# Mutating a minibinder against pyridoxal phosphate homeostasis protein

The target is a eukaryotic pyridoxal phosphate homeostasis protein, which helps manage the active form of vitamin B6.

Target sequence: MSHIAENIRDVQEKIVKASAGKQPIPRLVAVSKTKPAEDVKAAYDVGQRHFGENYVQELVEKAAQLPIDIQWHFIGHLQSNKCKALAAIPNLWVVETIDGVKKATELNKACASRASPLRIFLQINTSGEPQKGGIEPDEVTSVAHHVISNCPNLTLAGLMTIGMAEREEKPNPDFVCLTRCRDVVSAALPDLPALEVSMGMSGDFEEAVELGSTNVRVGSTIFGARNYKK

Starting minibinder, 87 residues: MSKSEIEFVASELRELAADLAEVEGPLDEKDVEELKKDVVMIFEFGLDEDNLKEFEKEIGIEIKKGKYSKEMVKKFLAIFEEKKEKA

The site is mostly loops, including target Lys33, Asn54, Tyr55, Gly76, His77, Gln79 and the stretches Pro130–Gly134 and Ala225–Lys230. The binder meets it mainly through helices 1 and 2. All structures and binding changes here are computed, not measured. Each variant is compared with the baseline, the best design so far.

## Glutamate 34 to glutamine

Mutating glutamate 34 to glutamine is expected to enhance affinity. In binder helix 2, Glu34 only grazes target Tyr228, whereas Gln34 rests against it. A neutral amide may sit more easily beside the ring than a carboxylate. This variant becomes the baseline.

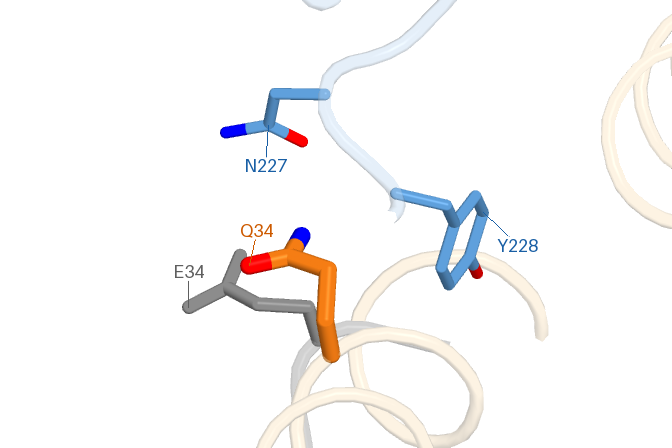
Glutamate 34 to glutamine, with the old side chain gray, the new one orange, and target Asn227 and Tyr228 blue. Only one of the repeated predictions is pictured each time, with dashes for its possible hydrogen bonds; only those that persist from model to model count as bonds in the text.

## Glutamate 7 to arginine, glutamine 34 to methionine

With glutamate 7 to arginine and glutamine 34 to methionine, predicted binding is weaker. In helix 1, Glu7 lies against target Lys132 and hydrogen-bonds to the Gly133 backbone; Arg7 holds no lasting contact. Met34 keeps target Tyr228 and adds Asn227. Repulsion between Arg7 and target Lys132 is plausible, but neither mutation is isolated. Both are dropped.

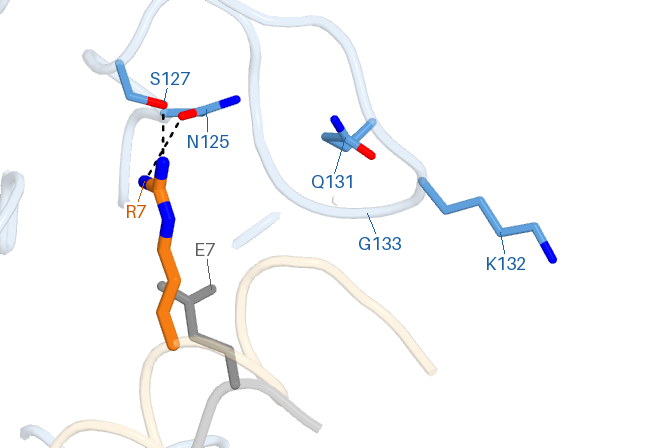
Glutamate 7 to arginine, near target Gln131, Lys132 and Gly133.

## Serine 4 to glutamate, glutamine 34 to glutamate

Pairing serine 4 to glutamate with glutamine 34 to glutamate puts the design far behind in the prediction, with no reliable placement on the target. Position 34 merely reverts, so Glu4 is the only difference from the starting design, which does dock. Ser4 hydrogen-bonds to target Asp99, which probably repels an acid here. The baseline stays.

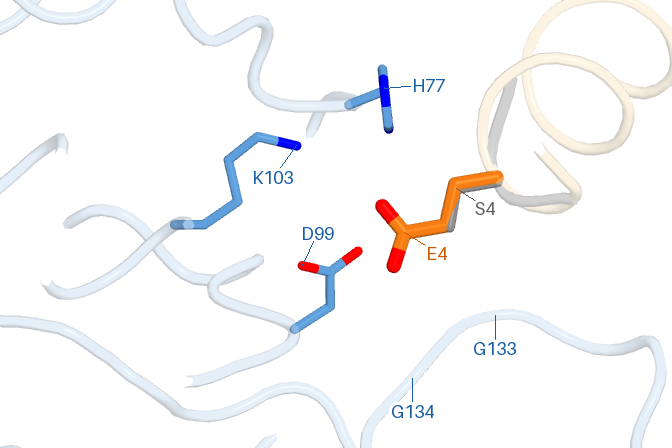
Serine 4 to glutamate, overlaid on the baseline pose near target His77, Asp99 and Lys103.

## Phenylalanine 8 to tyrosine

Changing phenylalanine 8 to tyrosine makes the design much less likely to bind, by the model. Phe8, in helix 1, nestles among target Asn54, Tyr55, Gly76 and His77. With one added hydroxyl, the binding arrangement becomes uncertain, suggesting a pocket with no room or partner for that group. Phe8 stays.

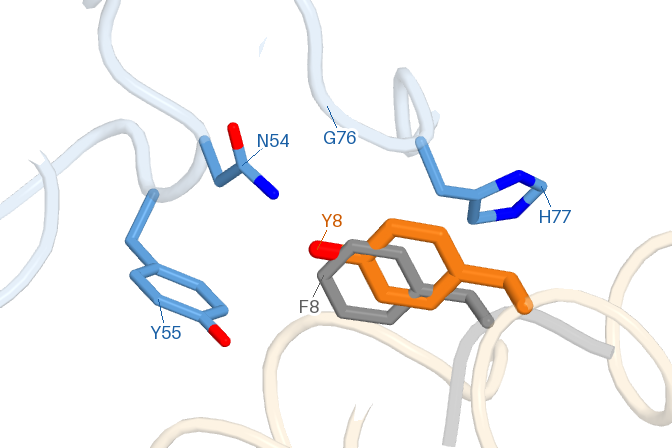
Phenylalanine 8 to tyrosine, with target Asn54, Tyr55, Gly76 and His77.

## Glutamine 34 to lysine, methionine 41 to glutamine

Together, glutamine 34 to lysine and methionine 41 to glutamine are predicted to strengthen binding greatly. Lys34 still leans on target Tyr228. Further along helix 2, Gln41 keeps methionine's contact with target Tyr55 and adds a hydrogen bond to Glu58. That bond may help, as may a positive charge beside an aromatic ring, but their shares cannot be separated. Both enter the baseline.

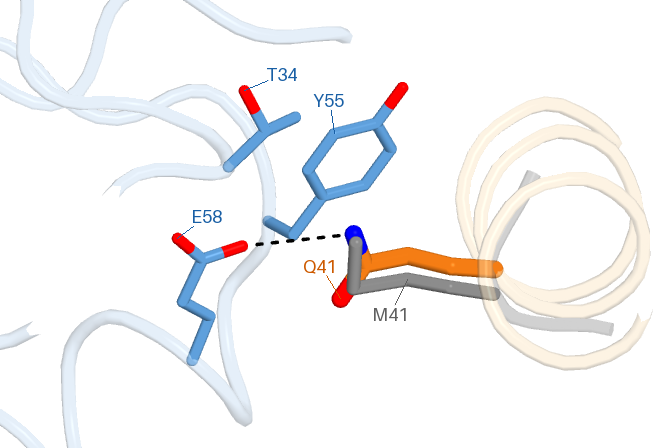
Methionine 41 to glutamine, with target Thr34, Tyr55 and Glu58.

## Aspartate 19 to tyrosine

Mutating aspartate 19 to tyrosine is expected to reduce affinity sharply. Asp19, in helix 1, forms a salt bridge and a backbone hydrogen bond with target Arg226. Tyr19 still touches target Ala225 but trades Arg226 for Tyr228, which binder Val23 no longer reaches. The new contacts apparently cannot replace the charge pair, and Asp19 remains.

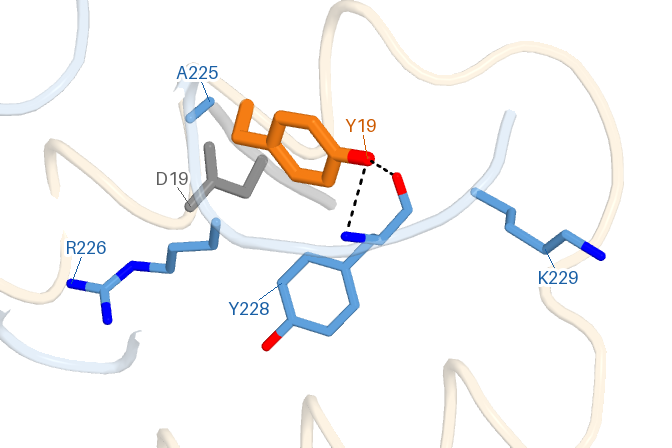
Aspartate 19 to tyrosine, with target Ala225, Arg226 and Tyr228.

## Phenylalanine 76 to leucine

Phenylalanine 76 to leucine leaves predicted binding about the same. In binder helix 4, neither side chain makes a persistent target contact, which likely explains the indifference. The mutation is not kept.

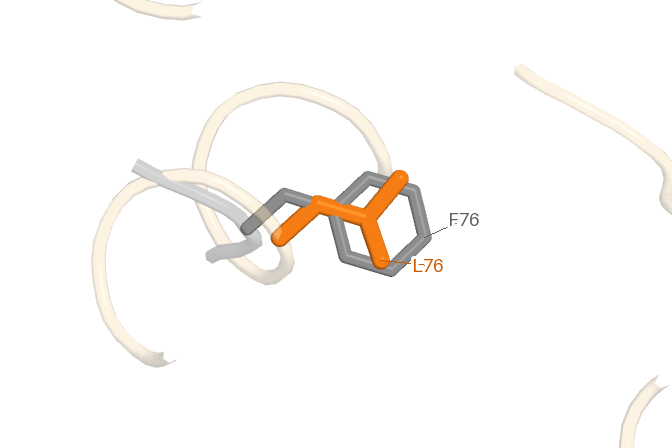
Phenylalanine 76 to leucine, with no target residue close enough to draw.

## Alanine 87 to aspartate

After alanine 87 to aspartate, the design comes out level in the prediction. Either side chain at the binder's C-terminus only brushes target Gln131, so the charge probably has little to act on. Ala87 stays.

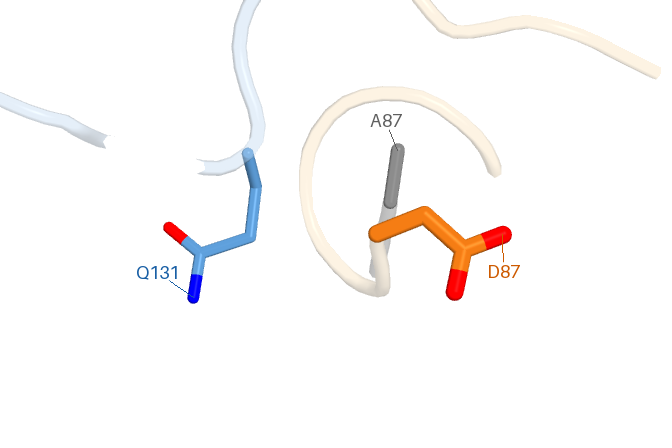
Alanine 87 to aspartate, beside target Gln131.

## Serine 4 to glutamine

Serine 4 to glutamine has little effect on expected affinity. Gln4 exchanges the hydrogen bond to target Asp99 for packing, and bonds to target His77, Gln123 and the Thr97 backbone. Binder Asp48 also gains a bond to His77. The added bonds may only repay the cost of shedding water. Ser4 is retained.

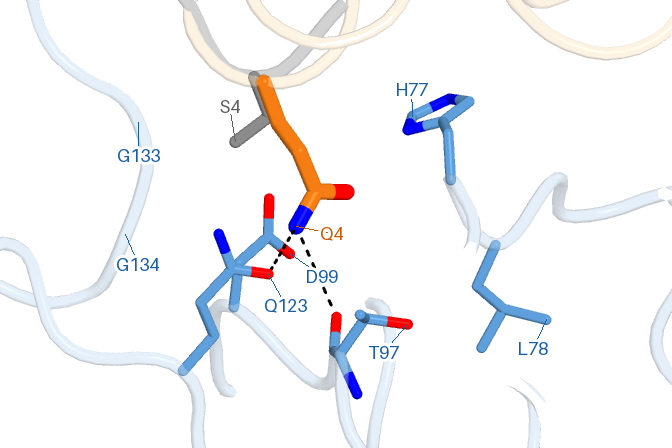
Serine 4 to glutamine, with target His77, Thr97, Asp99 and Gln123.

## Glutamate 12 to glycine, phenylalanine 45 to isoleucine

Combining glutamate 12 to glycine with phenylalanine 45 to isoleucine makes predicted binding far weaker, and no dependable complex emerges. In the baseline, Glu12 forms a salt bridge with target Lys33 and hydrogen-bonds to Asn54 and Tyr55, while Phe45 covers target Tyr55, Gln57 and Lys82. Glycine removes the side chain and may loosen helix 1, and isoleucine removes the ring. Either could be responsible, and neither is kept.

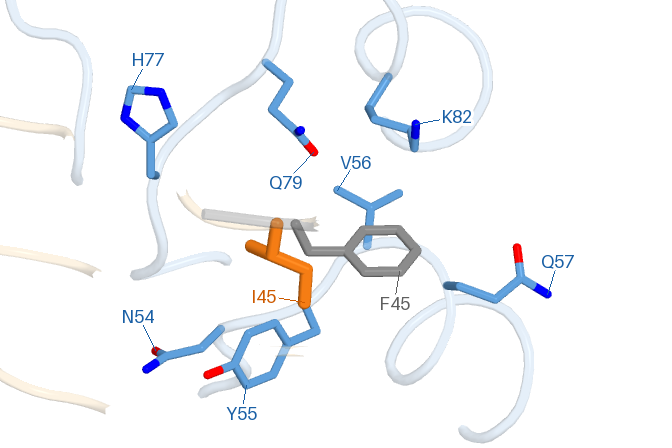
Phenylalanine 45 to isoleucine, overlaid on the baseline pose near target Tyr55, Gln57 and Lys82.

## Phenylalanine 8 to glutamine, leucine 16 to phenylalanine

The variant with phenylalanine 8 to glutamine and leucine 16 to phenylalanine falls far behind in the prediction and cannot be placed with confidence. Gln8 gives up the ring that lies against target Tyr55 and His77. Phe16 may crowd target Arg226 and Tyr228, where Leu16 fits. The effects are not separable, and the baseline stands.

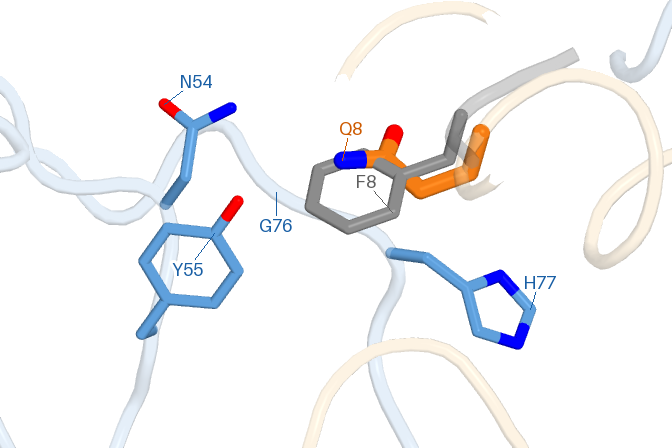
Phenylalanine 8 to glutamine, with target Asn54, Tyr55, Gly76 and His77.

## Phenylalanine 45 to glutamate

Phenylalanine 45 to glutamate makes the design more likely to bind, by the model. Glu45, in helix 2, keeps target Tyr55, gives up packing on Gln57 and Lys82, and settles against Val56, hydrogen-bonding to the Val56 and Gln57 backbone. Its own backbone bonds to target Gln79, as that of binder Leu47 ceases to. The carboxylate plausibly caps free backbone NH groups at the start of a target helix. This becomes the baseline.

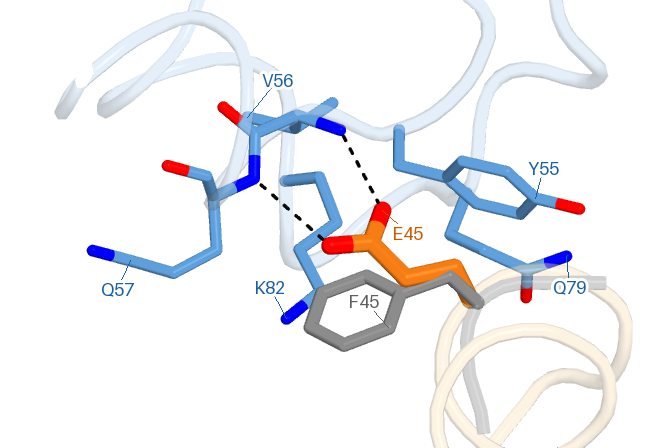
Phenylalanine 45 to glutamate, with target Tyr55, Val56, Gln57 and Gln79.

## Aspartate 31 to asparagine

With aspartate 31 to asparagine, expected affinity is essentially unchanged. Both helix 2 side chains touch target Tyr228 and bond to the Lys229 backbone. Asn31 adds a bond to the Tyr228 backbone but stops packing on Lys229. The charge seems dispensable, though Asp31 stays.

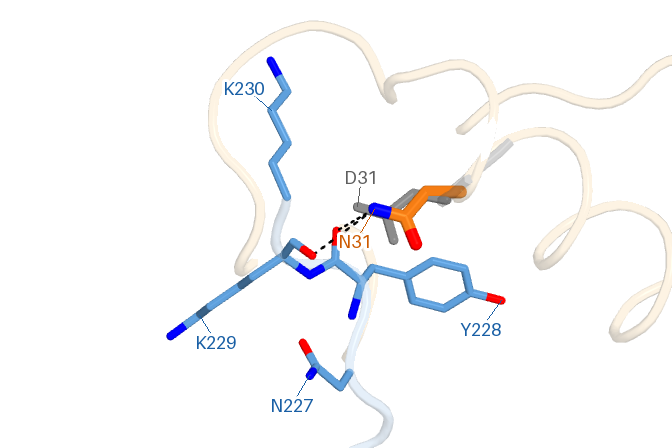
Aspartate 31 to asparagine, with target Tyr228 and Lys229.

## Glutamate 12 to asparagine

Glutamate 12 to asparagine is predicted to weaken binding severely. Asn12 preserves the hydrogen bonds to target Asn54 and Tyr55 but loses the Lys33 salt bridge and the packing on Tyr55. Charge and reach evidently matter beyond hydrogen bonding, so Glu12 remains.

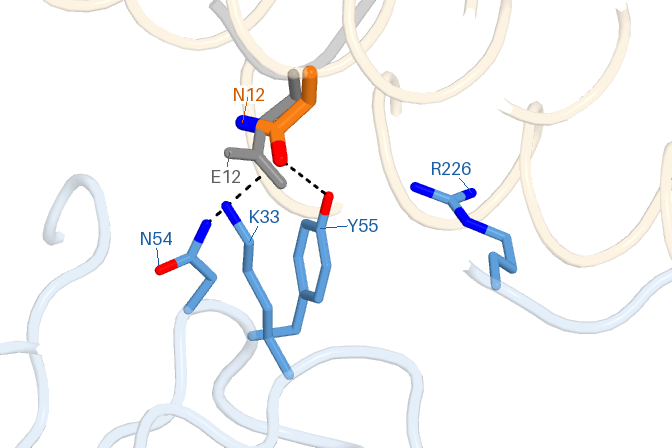
Glutamate 12 to asparagine, with target Lys33, Asn54 and Tyr55.

## Aspartate 31 to isoleucine, glutamate 45 to tyrosine

Aspartate 31 to isoleucine plus glutamate 45 to tyrosine comes out behind in the prediction. Ile31 keeps target Tyr228 but loses Lys229, and binder Leu35 slips off Tyr228. Tyr45 packs much as Phe45 did, and binder Leu47 regains target Gln79, but the bonds to the Val56 and Gln57 backbone vanish. Lost hydrogen bonds at either position could contribute. Both mutations are discarded.

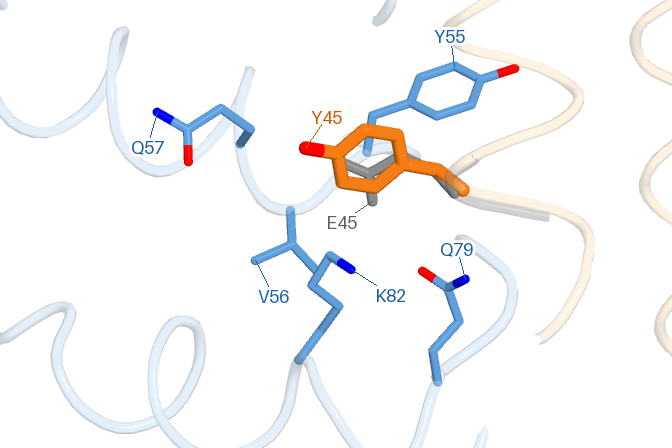
Glutamate 45 to tyrosine, with target Tyr55, Val56, Gln57 and Lys82.

## Glutamate 7 to serine

For glutamate 7 to serine, predicted binding holds steady. Ser7 only skims target Lys132 and Gly133, so the packing and hydrogen bond of Glu7 seem to contribute little. The baseline keeps Glu7.

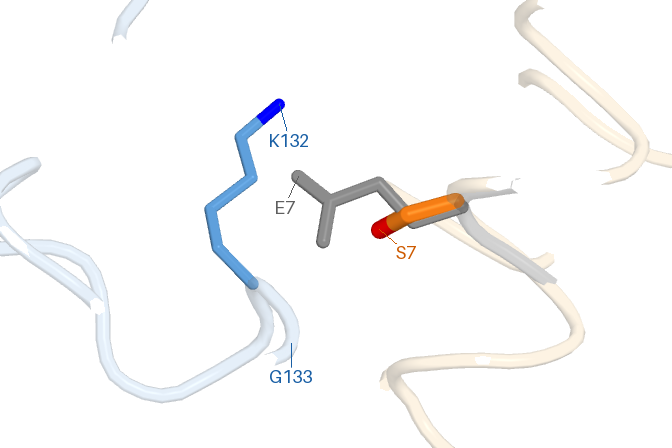
Glutamate 7 to serine, with target Lys132 and Gly133.

## The final design

The best design carries glutamate 34 to lysine, methionine 41 to glutamine and phenylalanine 45 to glutamate, all in helix 2. Its interface is modelled with confidence, and its predicted binding is far stronger than that of the start.

Final sequence: MSKSEIEFVASELRELAADLAEVEGPLDEKDVEKLKKDVVQIFEEGLDEDNLKEFEKEIGIEIKKGKYSKEMVKKFLAIFEEKKEKA

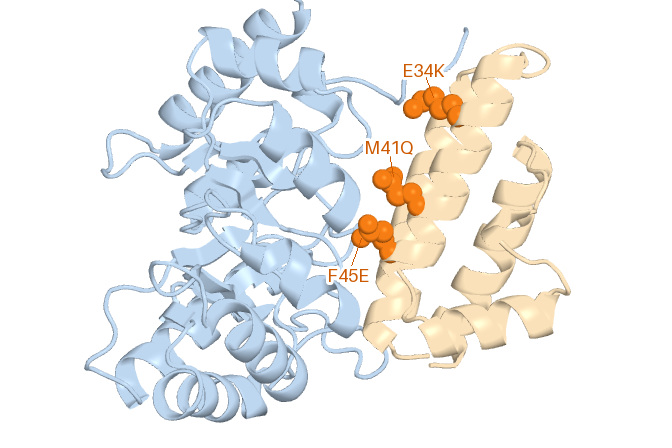
The final complex, with the target pale blue, the binder pale orange and the side chains that differ from the start as orange spheres.

## What this target wants

On binder helix 1, the predictions favor a plain phenyl ring at 8, beside target Tyr55 and His77, a glutamate at 12 that reaches target Lys33, and an aspartate at 19 paired with target Arg226. On helix 2, they favor glutamate at 45, where it can bond to the target backbone, and the combination of Lys34 against target Tyr228 with Gln41 bonded to target Glu58. Binder Leu16, Leu20, Val23, Leu35 and Asp38 also surround Tyr228, though none is tested alone.

Binder positions 7, 31, 76 and 87 tolerate serine, asparagine, leucine and aspartate respectively, and position 4 accepts either of the neutral polar side chains tried. The predictions argue against an acid at 4 facing target Asp99, a hydroxyl on the ring at 8, and giving up the salt bridges at 12 and 19, even when hydrogen bonds or aromatic contacts are offered in their place.